# Interface edits in a minibinder against a saccharopine dehydrogenase-like oxidoreductase

The starting design was a 63-residue helical minibinder set against a saccharopine dehydrogenase-like oxidoreductase from Pseudomonadota, with its second helix forming most of the interface. All structures and binding outcomes described here were computed, not measured.

Target sequence: MPQHDVNADKRVLVLGAGQLGDAVLDALLPAVTQRNGAVTVIVSPASRDTHGKLRSATHQKHADAGATFIGVDLAACSTERLSRIFKPFDTVINCMGFVAGTGTQLKITRAVLHAGVRRYFPWQFGVNYDVVGKGSGQPVWDEQYDVRTLLRAQSTTEWVIISTGIFTSFLFEPAFDVVNLSANTLNALGGWDTQVTVTSPADIGRLTSAIYLHQPRIVNDVIFVAGETTSYRQLAATVEHVTQRRFSKNVFTLPALLEELRLRPDDPMLRYRVAFARGDGMWWPMRDTYNAQHAIRTQDIASWLTASI

Starting binder sequence: MSELDKRILELVRKSKNPAAWDVLMYWQFDGDDLEALLNSSSDGKISEAIQRIIKVIKELLKQ

The two are predicted to dock like this:
Amino acid sequence: MPQHDVNADKRVLVLGAGQLGDAVLDALLPAVTQRNGAVTVIVSPASRDTHGKLRSATHQKHADAGATFIGVDLAACSTERLSRIFKPFDTVINCMGFVAGTGTQLKITRAVLHAGVRRYFPWQFGVNYDVVGKGSGQPVWDEQYDVRTLLRAQSTTEWVIISTGIFTSFLFEPAFDVVNLSANTLNALGGWDTQVTVTSPADIGRLTSAIYLHQPRIVNDVIFVAGETTSYRQLAATVEHVTQRRFSKNVFTLPALLEELRLRPDDPMLRYRVAFARGDGMWWPMRDTYNAQHAIRTQDIASWLTASI
Amino acid sequence: MSELDKRILELVRKSKNPAAWDVLMYWQFDGDDLEALLNSSSDGKISEAIQRIIKVIKELLKQ
């Protein structure tokens, strides 16, 4: 008697469809559909208009390709309601970030565990919180550490953590103040030999799909990926080479950043710059990445910058 | 991405208000339709965190 390997074994729920979630869907949706699976996406209730149409053209593209979109405000839901929503799925991939505030990631995690979901990819797509630890001065990073503690304390739900560094674009965001292309300034956080790992959203999407499909199945593990791991010295050389321009180069030392934070304690970007100036957990060697170990090419900073200018 | 979304993100990137960063974080991780978010009800079923993002967008558009 043939076994009907039905959509239940390949029923995937993606939480959130911003830039990260859309990149994951770009790669994952065709892969799951080719295997006779189904992808459901949770977005805000406002994502549909009063006639039931999706407002986002990108979301509509995914829907046309077979994804089912449902509107749920995850931050407003109780743990019990989230568990009922999650229970039908084999895998939950959480792409919904920090904006809903402290406690949301733990609530989602508890709901996944209570529902008995077989496989969970928590929203971790970031730095190495095991190395950063608690008390970094970023409460949302303490929560990321606590999510890891919850997942490691049980064996019913398999978990897969993908550590990506920051988006490659964050090095060039004016608010982060590392590379400012319009001002021709570059500020090293901590020192010129301080390192950082960056990955583009498109690569995160492709690598998440590859890791999801990996055989034998990845279970209860932290998987590192990278577009590039660089020092600020190398970043400066790369930026000057690609742009053919000279940059004014400075160092934001940790003591100076800590003094600025003392004077402006409510500036969240100073807290991030302090963390990156310390450096611990902000980088990993390329040889330790899933992409390097599997000969998967990723977009480095030079290529990203060339395409962006 | 709608023309309004493009304008909001441009204002975010030029803003010196640290709260504008939360709009970018929402767009990158939570949802890619800032116009839909802006048009949603401010009452009832929207968390306080999302209400705060809507307020920041409205303030940016008043510049």

On binder helix 2, Phe29 sat in a largely hydrophobic pocket formed by target Leu20, Gly97, Trp123 and Phe167. Binder Trp27 and Gln28 made backbone hydrogen bonds to the target's Gln19–Leu20 segment. Binder helix 1 supplied a salt bridge from Arg13 to target Glu173, while helix 3 lay against target Ala46 and Arg55, and helix 4 against target Val99 and Ala100.

## Helices 2 and 4 beside the target's Gly97–Ala100 loop

The first candidate carried L24F+D30L+A49S+R52S. Binder Leu24 had rested on target Glu173, and Asp30 had hydrogen-bonded to the backbone of target Gly97 while contacting Val99. On binder helix 4, Ala49 had met target Ala100 and Arg52 had grazed target Val99. Predicted binding worsened sharply, and the starting design remained the baseline, meaning the best design so far. The candidate could not be placed reliably on the target, and the loss could not be assigned to any one edit.

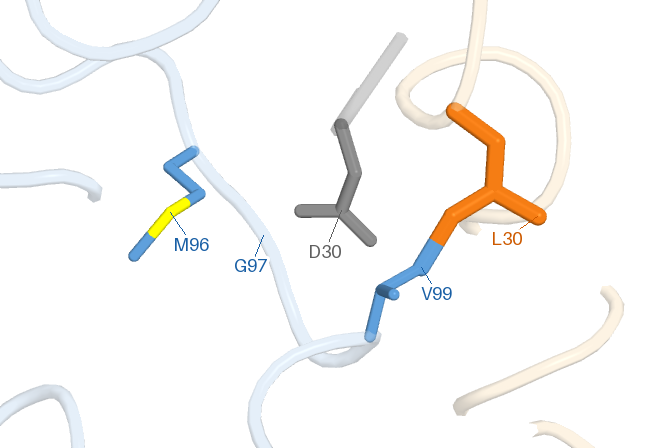
The D30L edit near target Met96, Gly97 and Val99, with the old side chain in gray, the new one in orange and target residues in blue. Here and below, any dashes link polar atoms that lie close in one sampled model; the text goes by what most predictions agree on, which may be fewer bonds.

I53F replaced a helix 4 isoleucine that lay against target Val99. Applied to the baseline, it strongly disfavored modelled binding and was dropped. No dependable bound arrangement emerged, possibly because the space beside Val99 could not accommodate a rigid aromatic ring.

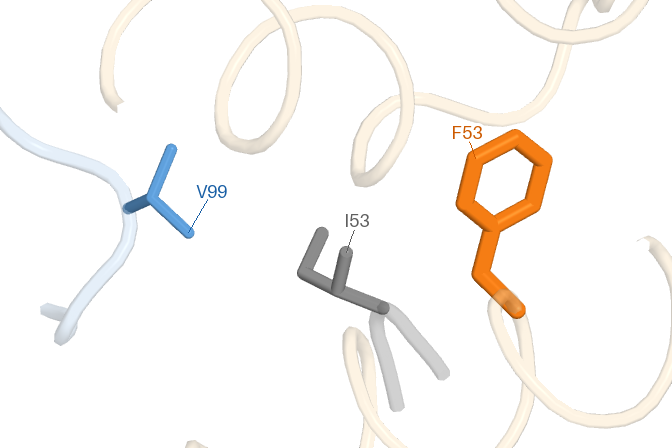
The I53F edit beside target Val99, with the candidate laid onto the earlier design's pose.

D30N put a neutral amide in place of the binder aspartate that bonded to the target's Gly97 backbone. After this edit, the binder was predicted to hold the target more loosely than the baseline did, so Asp30 stayed. Asn30 only brushed target Ala17, Gly18, Met96 and Val99, and the backbone bond from binder Trp27 to target Gln19 also disappeared. A carboxylate is the stronger hydrogen-bond acceptor, which may have helped seat this end of helix 2.

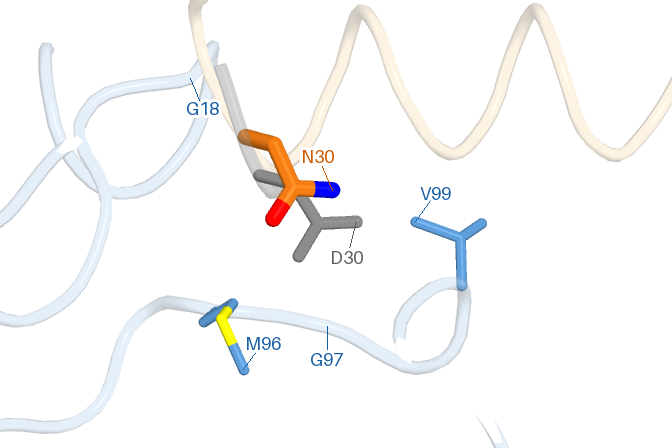
The D30N edit with target Gly18, Met96, Gly97 and Val99.

## Helix 2 at the pocket and its rim

F29L exchanged the binder ring enclosed by target Leu20, Gly97, Trp123 and Phe167 for a smaller aliphatic group. The resulting sequence bound more loosely in the prediction and was set aside. Leu29 still reached target Trp123 and Phe167 but no longer packed against Leu20 or Gly97. New hydrogen bonds nearby apparently did not make up for an underfilled pocket.

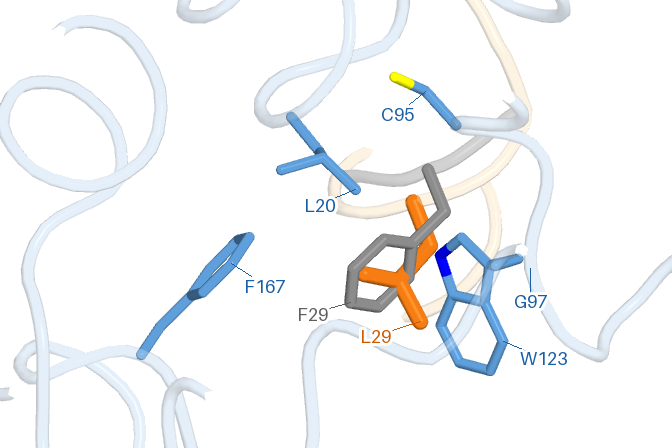
The F29L edit among target Leu20, Cys95, Gly97, Trp123 and Phe167.

W27F changed a binder tryptophan that leaned on target Gln19 and shared a backbone hydrogen bond with it. Computed binding improved, and this candidate became the baseline. Phe27 made the same contacts as the tryptophan, so they did not explain the gain, although the larger indole ring was evidently dispensable.

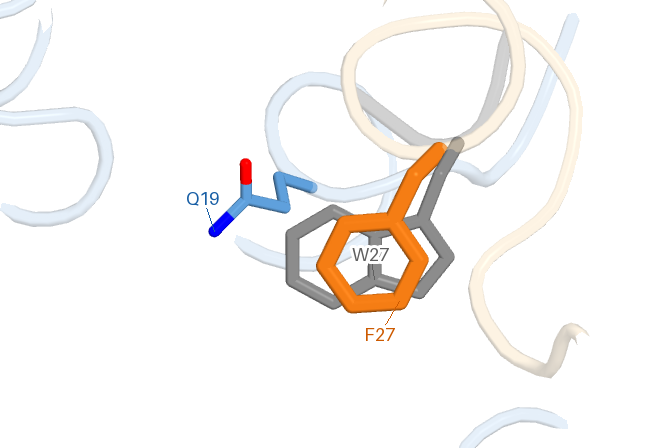
The W27F edit next to target Gln19.

## Helix 4 and the flanks of the interface

The next candidate combined L24F+Y26D+D43A+I53E. Binder Leu24 contacted target Glu173, whereas binder Tyr26 (helix 2), Asp43 (a loop) and Ile53 (helix 4) had no consistent partner in this baseline. Together the edits were predicted to disfavor binding heavily, and none was kept. The model gave no trustworthy placement for the binder. Charges at formerly hydrophobic positions may have disturbed its own packing, but the edits were not tested separately.

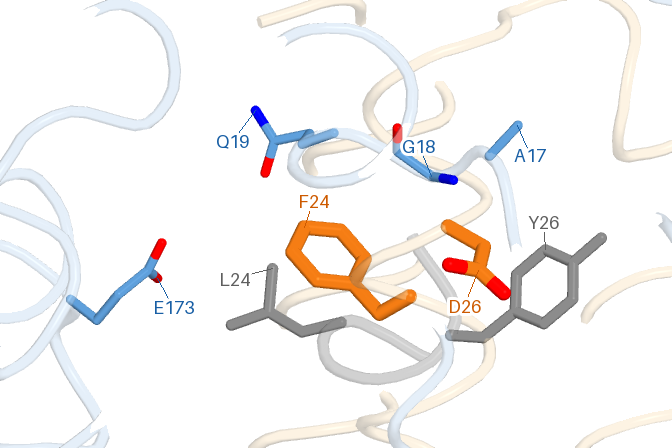
The Y26D and L24F edits with target Ala17, Gly18, Gln19 and Glu173, the candidate being laid onto the earlier design's pose.

I50E introduced a carboxylate on helix 4, where the isoleucine had made no lasting contact with the target. With it, the modelled binder held on far more tightly than the baseline did, and the edit was carried forward. Glu50 hydrogen-bonded to target Ser44. In addition, binder Lys45 met target Pro45, and binder Arg52 bonded to the backbone of target Val99. The glutamate probably gave the serine a polar partner that isoleucine could not offer, steadying this side of the interface.

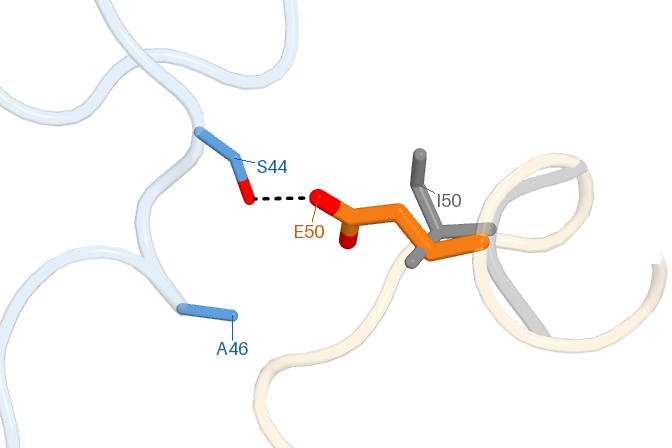
The I50E edit with target Ser44 and Ala46.

## Helix 2 along the target's hydrophobic surface

W21I+F29I+N39Q+K45H altered both the center and the edge of the interface. Binder Trp21 had covered target Phe170 and Met269, and Phe29 had filled the pocket. Binder Asn39 had skimmed target Arg55, and binder Lys45 had lain against target Pro45 and Ala46. This sequence was predicted to bind much more loosely and was discarded. Ile21 contacted target Pro268 and Met269, while Ile29 retained only Trp123 among its pocket partners. New backbone bonds joined Ile29 to target Gln19 and His45 to target Ala46, but those from binder Phe27 and Gln28 to Gln19 were lost. Poorer pocket filling was a plausible contributor.

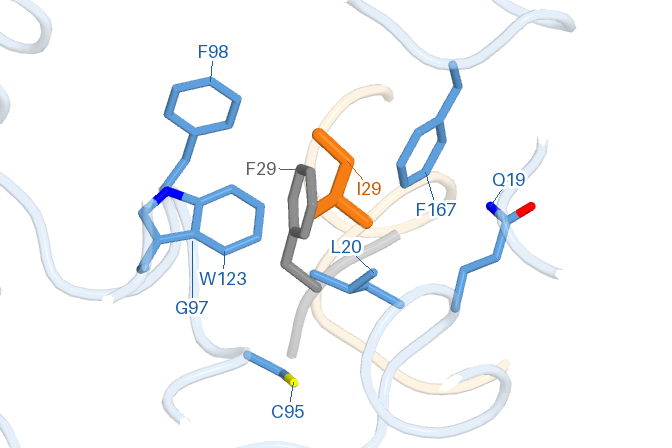
The F29I edit among target Gln19, Leu20, Cys95, Gly97, Phe98, Trp123 and Phe167.

Another candidate carried W21M+M25F+G31S+I46N. Binder Trp21 again started on target Phe170 and Met269, and binder Met25 on target Phe98. In the binder's loops, Gly31 lightly touched target Ala17 and Gly18, as Ile46 did target Ala46. Predicted binding improved, and all four edits entered the baseline.

Phe25 spread across target Phe98, Phe170, Met269 and Tyr272, and Met21 contacted target Phe170, Ala175 and Met269. Binder Ser31 and Asn46 remained marginal. Binder Asp30 and Asp32 gained backbone bonds to the target's Ala17–Gly18 loop, while Asp32 gave up its bonds to target Ser56 and His59. A ring on this aromatic-rich patch, with a flexible methionine beside it, may have fitted better, though no single edit could be credited.

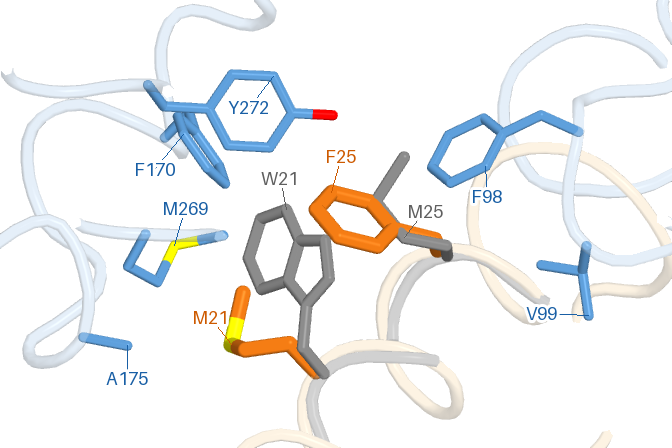
The W21M and M25F edits with target Phe98, Val99, Phe170, Ala175, Met269 and Tyr272.

F29I was then made alone, replacing the ring held by target Leu20, Gly97, Trp123 and Phe167. Applied to the baseline, it disfavored computed binding and was not retained. Ile29 formed a backbone bond with target Gln19 but packed only against Trp123. Binder Met21 also lost target Phe170, and binder Phe25 lost target Phe98. As with leucine, a smaller branched side chain seemed unable to span the pocket.

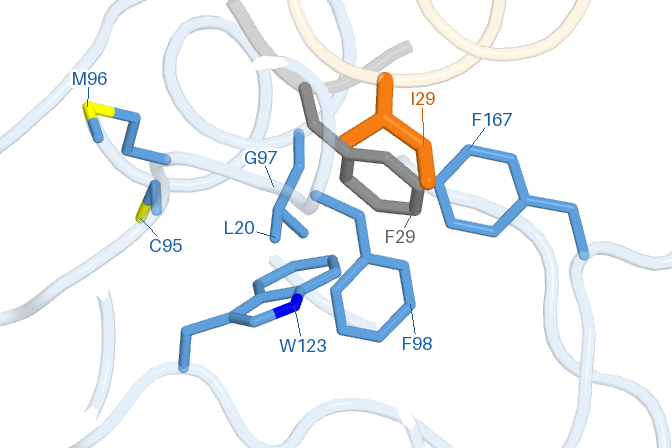
The F29I edit among target Leu20, Cys95, Met96, Gly97, Phe98, Trp123 and Phe167.

F29Y added a hydroxyl to the same pocket-bound ring. The edited binder was expected to hold the target about as tightly as the baseline did, and Phe29 stayed. Tyr29 preserved the phenylalanine's contacts and also reached target Phe98. Taken with the leucine and isoleucine results, this suggested that the ring mattered and that the hydroxyl was merely tolerated.

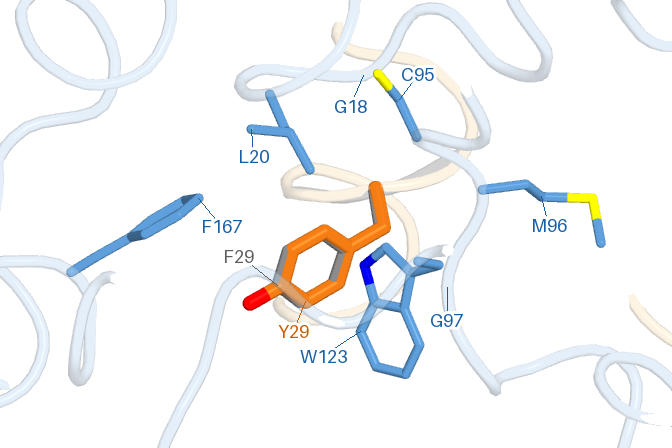
The F29Y edit among target Gly18, Leu20, Cys95, Met96, Gly97, Trp123 and Phe167.

R13I+F25I+F29L+D30G followed. Binder Arg13 had formed the salt bridge with target Glu173, binder Phe25 and Phe29 had occupied the patch and pocket, and binder Asp30 had made backbone bonds to target Ala17 and Gly18. In the model this sequence bound far more loosely, leaving the baseline unchanged. Ile13 kept only target Pro174, Ile25 merely grazed target Val99, and Leu29 lost target Phe167 while gaining a backbone bond to Gly97. Gly30 kept the bond to target Gly18 alone. The loss of charge pairing probably compounded the loss of aromatic packing.

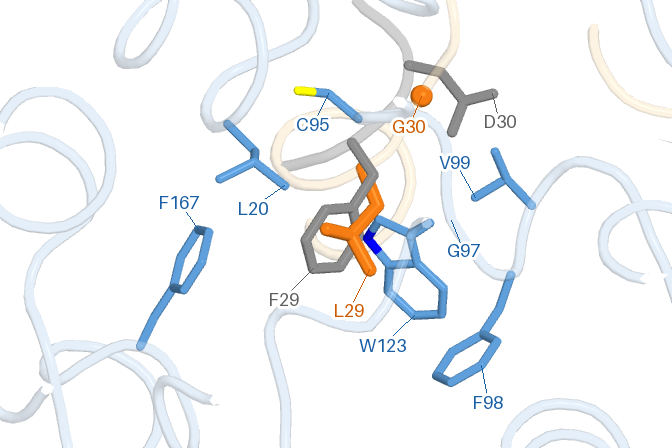
The F29L and D30G edits with target Leu20, Cys95, Gly97, Phe98, Val99, Trp123 and Phe167.

## The start of helix 4 near target Asp73 and Ser44

S47Y enlarged a binder loop serine that only just reached target Asp73. Predicted binding worsened greatly, and the edit was rejected. Tyr47 lay against target Asp73 and Val99, but contacts disappeared between binder Phe29 and target Gly97, binder Asp32 and target Gln19, and binder Ser40 and target Ala46. The bulky ring may have gained its local contacts by shifting the rest of the binder.

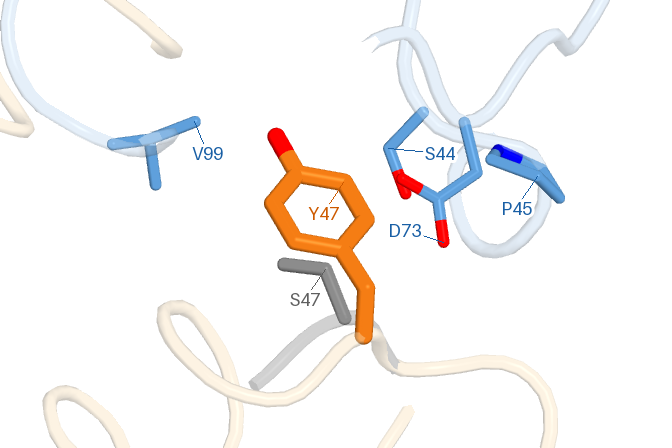
The S47Y edit with target Ser44, Pro45, Asp73 and Val99.

S47H placed a smaller ring at the same serine beside target Asp73. It disfavored modelled binding, though less severely than tyrosine, and Ser47 was kept. His47 rested on Asp73, and binder Asp30 gained contact with target Val99. These added contacts did not explain the decline, but the trend from serine through histidine to tyrosine was consistent with limited room.

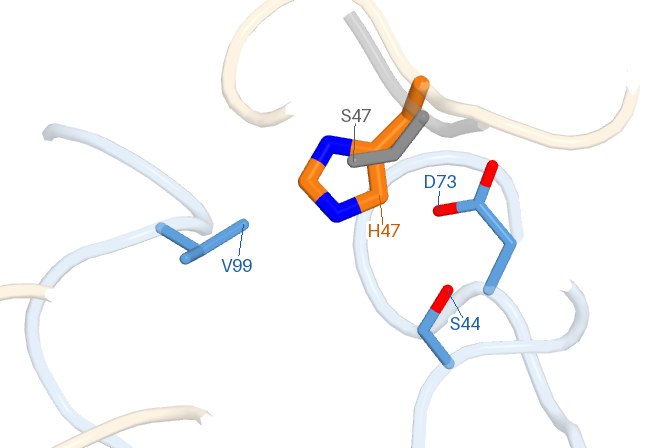
The S47H edit with target Ser44, Asp73 and Val99.

E50M replaced the binder glutamate that hydrogen-bonded to target Ser44. After the edit, the predicted hold on the target was far looser than the baseline's, so Glu50 remained. Met50 touched Ser44 without the hydrogen bond, binder Lys45 lost target Pro45, and binder Met21 lost target Phe170. Since both isoleucine and methionine fared much worse than glutamate, the polar end group appeared to matter more than reach alone.

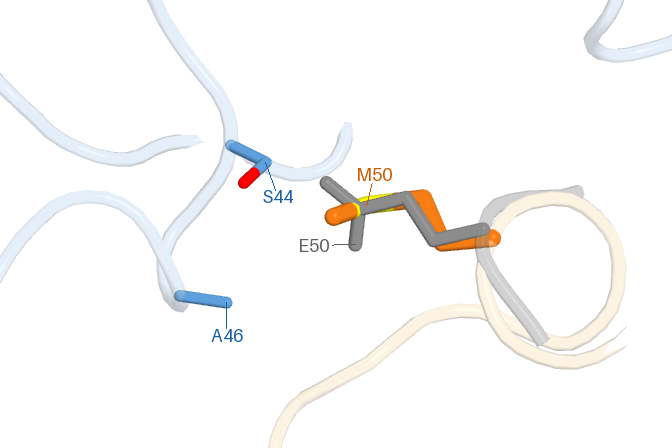
The E50M edit with target Ser44 and Ala46.

## The interface as a whole

The best design carried W21M+M25F+W27F+G31S+I46N+I50E. Its interface was modelled with confidence, and its predicted binding was far better than that of the starting design.

Final binder sequence: MSELDKRILELVRKSKNPAAMDVLFYFQFDSDDLEALLNSSSDGKNSEAEQRIIKVIKELLKQ

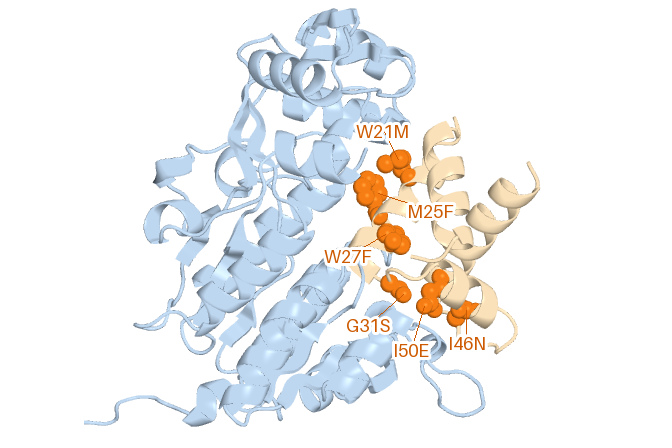
The whole final complex, with the target in pale blue, the binder in pale orange and side chains that differ from the start as orange spheres.

The predictions favored an aromatic ring, phenylalanine or tyrosine, at binder position 29 to fill the pocket of target Leu20, Gly97, Trp123 and Phe167, and a glutamate at position 50 to bond with target Ser44. Along the backbone contacts with target Ala17–Leu20, they preferred phenylalanine to tryptophan at binder position 27 and aspartate to asparagine at 30. Binder Met21 and Phe25 on the patch around target Phe170, and binder Arg13 opposite target Glu173, also belonged to the favored interface, although their support came only from combined edits.

The choices to avoid, by the same predictions, were leucine or isoleucine at binder position 29, nonpolar side chains at 50, bulky rings in place of Ser47, and phenylalanine in place of Ile53. Added contacts alone did not ensure better computed binding, which seemed to depend on matching each side chain's size and polarity to its part of the target.